# Side-chain edits in a minibinder against a GIY-YIG nuclease family protein

The target was a GIY-YIG nuclease family protein from Neisseriaceae.

Target sequence: MSYENILLAVDTLVRSPAVDYYLIGITRDVKGRRASYNSKAIGCKLFYILETDLDADSAIEMEERLFNEVTSNKQRLLYKKYNTLKRDNSHRASFGGRKGEDSNYSVYMAVWVKED

Starting binder: MSKEEEVEEIIDDVFDSVMNVFKLFLSNQASAKTLFFHIDFIVQYARNEIKKHFQNDFLSNKEIDELVAKLLKRLLKNEEFKKAFKEALKKFL

This is the structural model for those sequences.
């Protein structure tokens, strides 16, 4: 899926009034990361895989590109609904110090929706 | 290539894009709320994708809605989409 189509999907999701907030990250372990977000303590019900089979450098680049885009304009819902602890941080938040030769990274979007 | 053929090629490309998004997002959990949310998402994604492809043509909302309806008609006939939709519905009923 092209970057432009990924960004369109993110923007379309975020515009939904059912979406409270979201964040974007990378992982080598989709199952574990999804389960962690869906725990009762975190309560994230939706977890989308935006891209798969990336090497570490490509995953980091994609995450950074998406983060910079969705936080680029404070007037957009993309910014307003992004995790408030991370959206104003110039640092990358989701990956530090890990590098791998494997093409097993995924880019994900965790989405909190209004439940009751 | 005629204008009608150009539009059909764009709709083919949009259909493929929607199917890719649908497949990735339907791997999520199914529930009554998430099923309707994903249906609404599919419609909104298709509408936004069509707007992007035709952004220089100044299409009216009616013209966009007609193209979205054409796309949705194709989706409802697609066996892969129908199978995934039926499987999601089983978790309601």
């Amino acid at each position: 899926m092209s970057y432009e189509n990924i960004l369109l999907a993110v923007d379309t999701l975020v515009r939904s009034p059912a979406v409270d907030y979201y964040l974007i990250g990378i992982t080598r372990d989709v199952k574990g990361r999804r389960a962690s977000y869906n725990s009762k303590a975190i309560g994230c019900k939706l977890f989308y895989i935006l891209e798969t089979d990336l090497d570490a450098d490509s995953a980091i680049e994609m995450e950074e590109r998406l983060f910079n885009e969705v936080t680029s304009n404070k007037q957009r819902l993309l910014y307003k609904k992004y995790n408030t602890l991370k959206r104003d941080n110039s640092h990358r938040a989701s990956f530090g110090g890990r590098k791998g030769e494997d093409s097993n990274y995924s880019v994900y979007m965790a989405v909190w929706v209004k439940e009751d | 290539m005629s204008k009608e053929e150009e539009v059909e090629e764009i709709i083919d490309d949009v259909f493929d894009s929607v199917m890719n998004v649908f497949k990735l997002f339907l791997s999520n959990q199914a529930s009554a709320k998430t099923l309707f949310f994903h249906i609404d998402f599919i419609v909104q994604y298709a509408r936004n994708e069509i707007k992007k492809h035709f952004q220089n043509d100044f299409l009216s909302n009616k013209e966009i809605d007609e193209l979205v309806a054409k796309l949705l008609k194709r989706l409802l006939k697609n066996e892969e989409f129908k199978k995934a939709f039926k499987e999601a519905l089983k978790k309601f009923l």

All structures and binding effects described here were predicted; none were measured.

## Round 1

The variant carrying Asn28→Ile and Asn48→Leu was predicted to associate with the target far less readily than the starting design, which remained the current lead. In the binder's first helix, Asn28 had rested against target Leu46 and Phe47 and hydrogen-bonded to the Phe47 backbone. In its second, Asn48 had touched target Leu8 and hydrogen-bonded to Thr12. The variant could not be placed reliably. Crowding by the branched isoleucine or loss of the Thr12 bond may have been responsible.

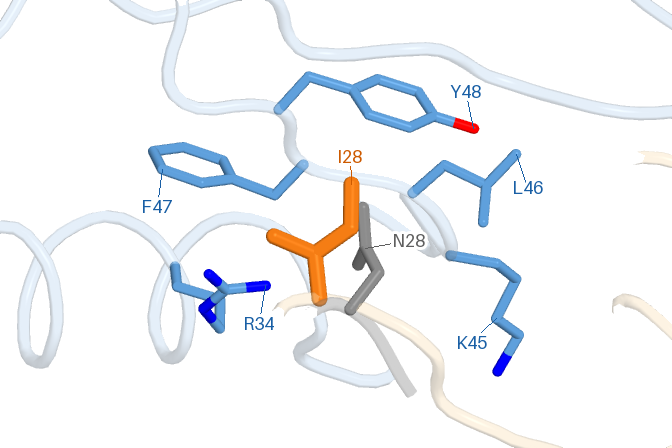
Asn28→Ile, overlaid on the earlier pose, with the old side chain gray, the new one orange, and target Arg34, Leu46, Phe47 and Tyr48 blue. These views use one predicted model apiece and draw its polar contacts as dashes; the text counts only contacts that most of the models share.

## Round 2

Asn48→His merited attention because it impaired predicted binding, and it was discarded. No dependable pose emerged, but the larger, rigid ring plausibly could not reproduce asparagine's hydrogen bond to target Thr12 while fitting beside Leu8.

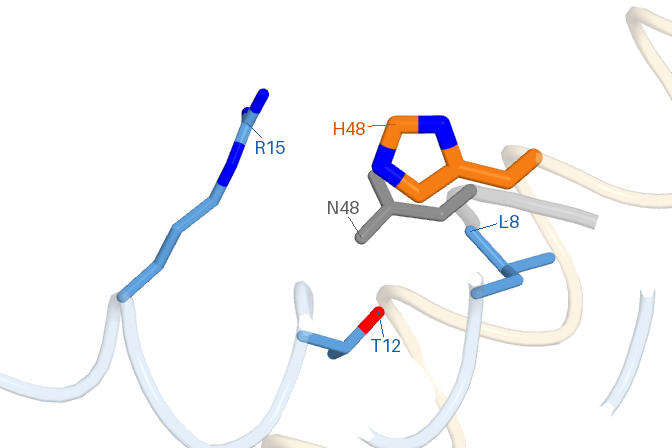
Asn48→His beside target Leu8, Thr12 and Arg15.

## Round 3

After Phe25→Val, the predicted affinity was much higher, and the variant became the current lead. Phe25, in the binder's first helix, had lain against target Ala9, Leu13, Tyr48 and Leu50, whereas valine only grazed Tyr48. Its neighbours gained contacts, however: binder Asn20 met target Met1, binder Leu24 met target Tyr48, and the backbone of binder Ser27 hydrogen-bonded to target Arg34. The bulky ring had perhaps propped the helix away from the surface.

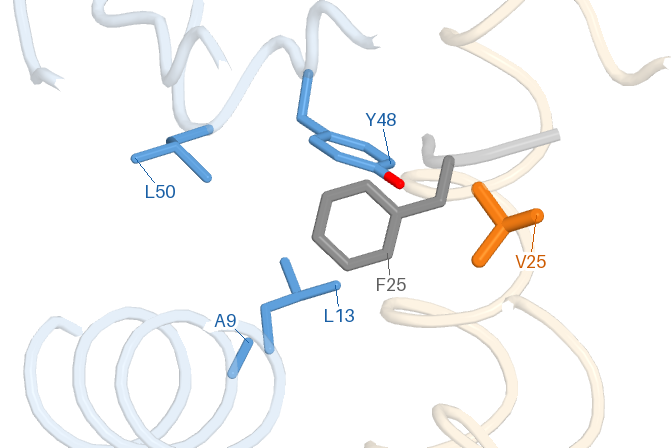
Phe25→Val among target Ala9, Leu13, Tyr48 and Leu50.

## Round 4

With Leu24→Met and Ser27→Thr present, the binder's hold was expected to tighten, and both edits were carried forward. Methionine retained leucine's contact with target Tyr48. Threonine kept the backbone bond to target Arg34 but, in this model, lacked serine's packing and hydrogen bond with target Ile49. A salt bridge between binder Lys33 and target Glu115 also disappeared. These contacts did not explain the gain, and neither edit was tested alone.

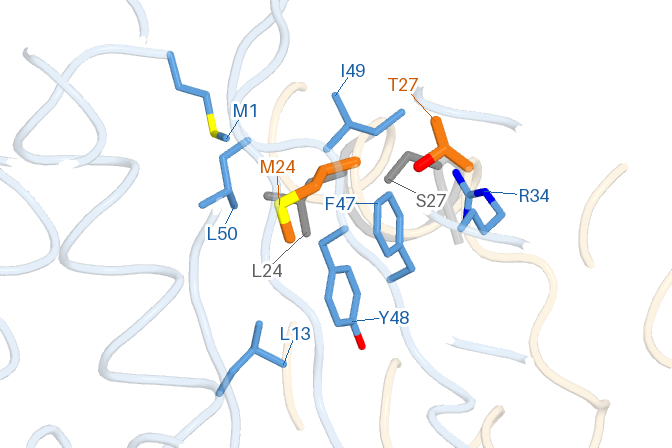
Ser27→Thr and Leu24→Met near target Met1, Arg34, Tyr48, Ile49 and Leu50.

## Round 5

Gln44→Asn left the modelled binder about as sticky toward the target as the current lead, and was not kept. Both amides merely brushed target Thr12 from the second helix, so shortening the side chain presumably sacrificed little.

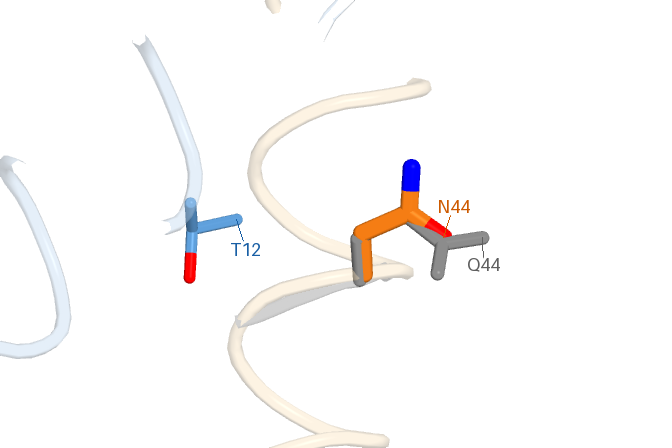
Gln44→Asn beside target Thr12.

## Round 6

The main point about Tyr45→Ile was that it greatly weakened the predicted interaction, leaving the current lead in place. Tyrosine, in the binder's second helix, had covered target Leu8 and Ala9. The variant adopted a different pose, with isoleucine skimming target Tyr48, Ile49 and Leu50. This suggested that the site needed the ring's reach and flat shape, beyond hydrophobicity alone.

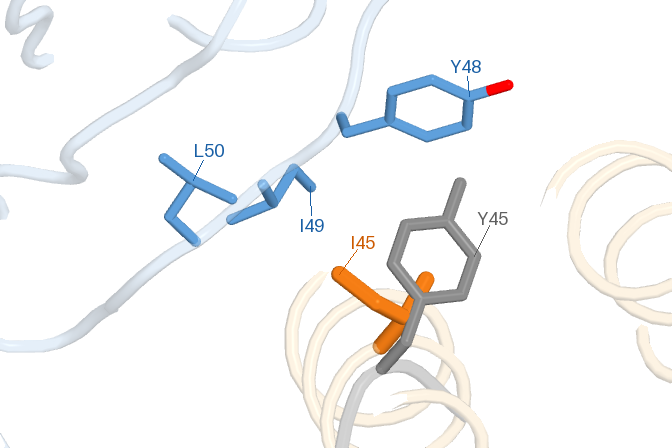
Tyr45→Ile near target Tyr48, Ile49 and Leu50, with the old binder overlaid on the new pose.

## Round 7

The variant with Asn28→Gly and Tyr45→Asn was computed to associate far less readily than the current lead, and was set aside. Binder Asn28 had engaged target Leu46, Tyr48 and the Phe47 backbone, while binder Tyr45 had covered target Leu8 and Ala9. The new pose was uncertain. Removing the ring again could have sufficed, although glycine may also have destabilised the first helix.

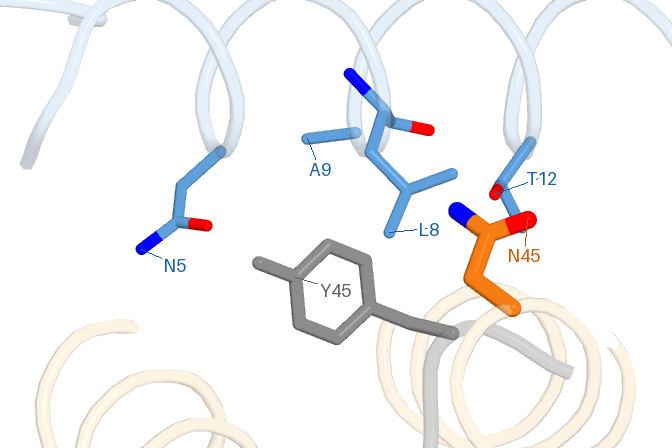
Tyr45→Asn, overlaid on the earlier pose, near target Asn5, Leu8, Ala9 and Thr12.

## Round 8

Asn28→Ala with Gln44→Asp merited attention because the pair improved predicted binding, and both entered the current lead. Alanine gave up asparagine's contacts with target Leu46 and Phe47, stayed against Tyr48, and hydrogen-bonded through its backbone to Arg34. Binder Met24 now reached target Leu50, and binder Gln29 leaned on target Arg34. Aspartate, like glutamine, scarcely met target Thr12. A small, helix-favouring alanine may have let the first helix settle closer, though its contribution was not isolated.

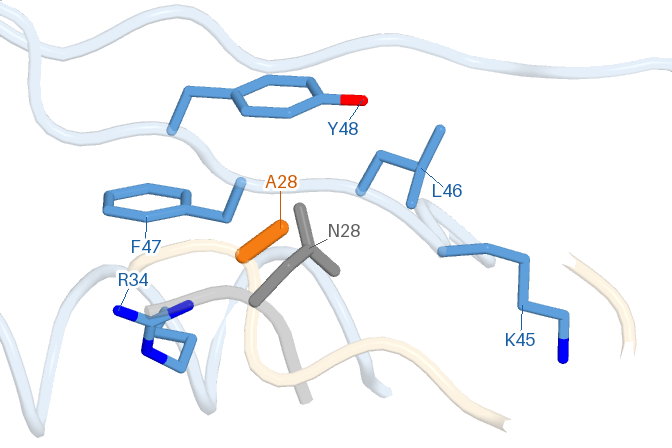
Asn28→Ala near target Arg34, Leu46, Phe47 and Tyr48.

## Round 9

After Val21→Ala and Asn61→Glu, the computed affinity was about the same, and neither edit was retained. Valine had lightly touched target Met1 and Ala9; alanine grazed only Met1. Binder Met24 gained contact with target Ala9 while binder Asn20 lost target Met1, possibly an even exchange. Position 61, in the binder's third helix, made no persistent contact in either form.

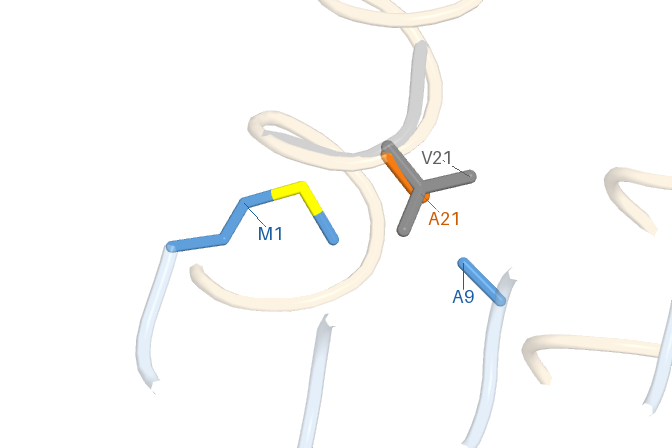
Val21→Ala beside target Met1 and Ala9.

## Round 10

With Val21→Asn and Ala28→Ile present, the binder's hold was expected to loosen sharply, and the current lead stood. No reliable pose was obtained. Binder Ala28 had sat against target Tyr48 with its backbone bonded to Arg34, and isoleucine may have crowded this site, as suspected in round 1. A polar amide replacing valine near the nonpolar target Met1 and Ala9 could also have contributed.

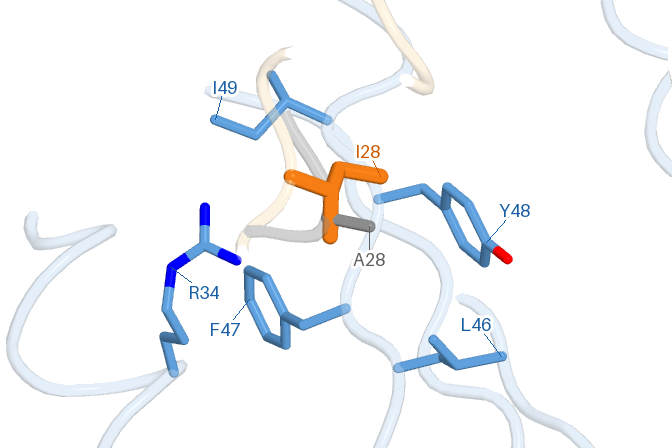
Ala28→Ile, overlaid on the earlier pose, near target Arg34, Leu46, Phe47, Tyr48 and Ile49.

## Round 11

Ala30→Leu and Tyr45→Pro rendered the modelled binder far less sticky toward the target, and were dropped. Ala30, in a binder loop, had only brushed target Leu46, and the variant had no trustworthy placement. Proline was the likelier cause, since it removed the ring from target Leu8 and Ala9 and tends to break helices, but a cost from leucine could not be excluded.

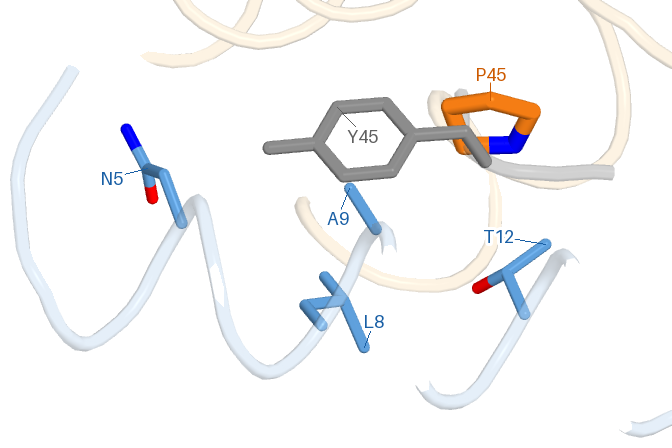
Tyr45→Pro, overlaid on the earlier pose, near target Asn5, Leu8, Ala9 and Thr12.

## Round 12

The main point about Val21→Ala with Phe58→Lys was that it left the predicted interaction essentially alone, so the current lead was kept. Alanine again grazed only target Met1, and binder Met24 again reached target Ala9, perhaps using the vacated space. Binder Ala28 lost its backbone bond to target Arg34. Neither residue at binder loop position 58 engaged the target steadily.

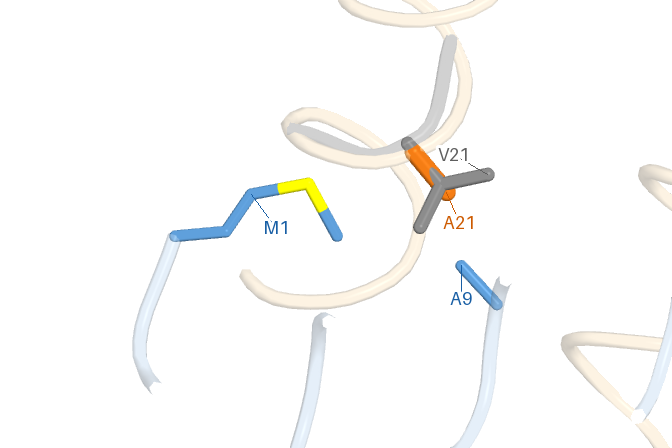
Val21→Ala with target Met1 and Ala9.

## Round 13

The Phe41→His variant was predicted to associate far less readily than the current lead, and was rejected. Phenylalanine had pressed from the second helix against target Ala9, Thr12 and Leu13; with histidine, the binder could not be positioned with confidence. The smaller, more polar ring probably suited this largely hydrophobic patch poorly.

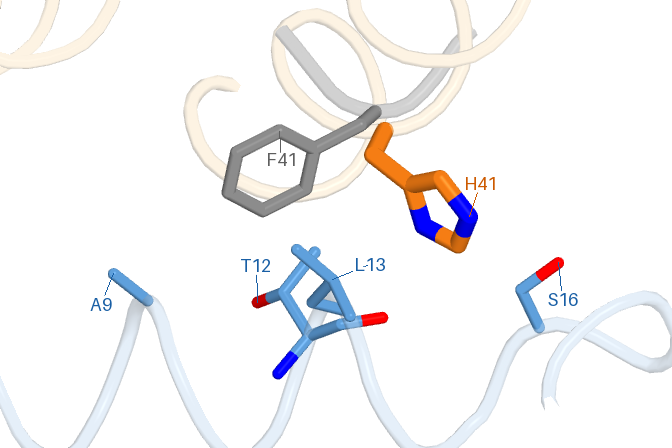
Phe41→His, overlaid on the earlier pose, near target Ala9, Thr12, Leu13 and Ser16.

## Round 14

Ser2→Pro was of interest because it hardly moved predicted binding; it was not adopted. Neither residue made lasting target contact from the binder's amino-terminal loop, where proline was unlikely to disrupt a helix. Binder Val21 settled against target Met1 without evident benefit.

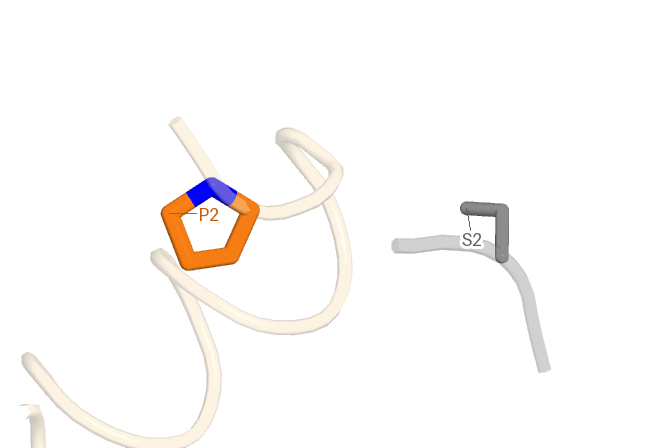
Ser2→Pro, with the old binder overlaid on the new pose and no target residue close enough to draw.

## Round 15

After Tyr45→Trp and Glu49→Tyr, the predicted affinity was lower, and the current lead was unchanged. Tryptophan kept the contacts with target Leu8 and Ala9 and added Asn5 and Thr12. Binder Tyr49 lay against target Leu8 as glutamate had, and binder Met24 gained target Ala9. The broader contact did not account for the decline, although the larger rings may have fitted with some strain.

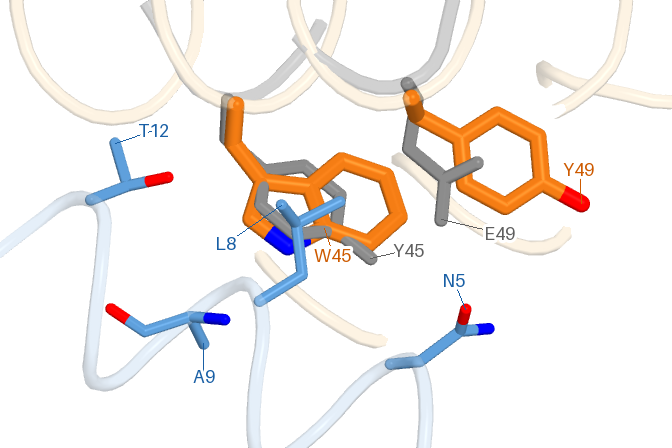
Tyr45→Trp and Glu49→Tyr near target Asn5, Leu8, Ala9 and Thr12.

## Round 16

With Glu49→Phe present, the binder's hold was expected to stay about level, and the edit was not kept. Both side chains rested on target Leu8, while binder Met24 gained target Ala9. This tolerance of an aromatic ring suggested, without proving, that tryptophan had caused the decline in round 15.

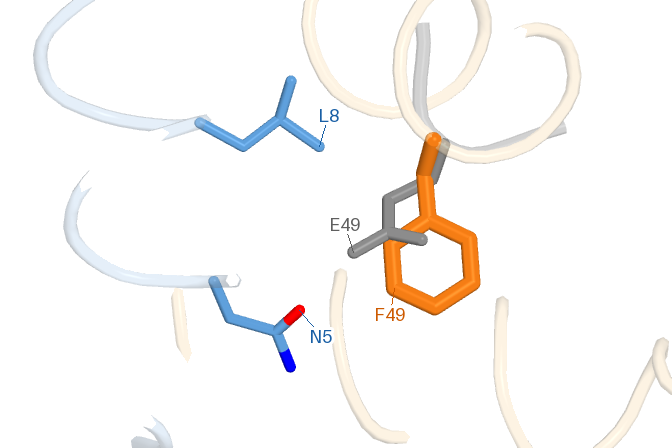
Glu49→Phe beside target Asn5 and Leu8.

## What the target wanted from a binder

The best design was that of round 8, predicted to bind far better than the start. It carried Leu24→Met, Phe25→Val, Ser27→Thr, Asn28→Ala and Gln44→Asp.

Final binder: MSKEEEVEEIIDDVFDSVMNVFKMVLTAQASAKTLFFHIDFIVDYARNEIKKHFQNDFLSNKEIDELVAKLLKRLLKNEEFKKAFKEALKKFL

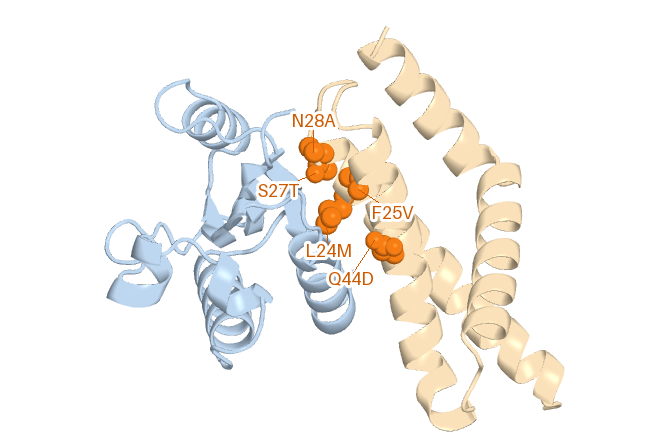
The whole final complex, with the target pale blue, the binder pale orange, and side chains that differ from the start as orange spheres.

On the binder's second helix, the predictions favoured phenylalanine at 41 and tyrosine at 45 over the target helix from Leu8 to Leu13, with asparagine at 48 bonding to target Thr12. Binder Phe37 covered target Leu13, Ala18, Val19, Leu46 and Val113, while binder His38 and Ser17 hydrogen-bonded to target Tyr48 and Asn5 respectively; these positions were never varied.

On the first helix, the predictions favoured small side chains, most clearly valine at 25 and, with less certainty, alanine at 28. These apparently let the backbone at 27 and 28 reach target Arg34. Methionine at 24 and threonine at 27 were favoured as a pair. In the final model, the former lay against target Met1, Tyr48 and Leu50, and the latter made the target Ile49 contacts that serine once had.

Binder positions 2, 21, 44, 49, 58 and 61 each tolerated some change. The predictions argued against histidine at 41 or 48, phenylalanine at 25, replacing the tyrosine at 45 and, more tentatively, isoleucine at 28. Overall, they favoured a close fit of both helices over extra contact from any one bulky side chain.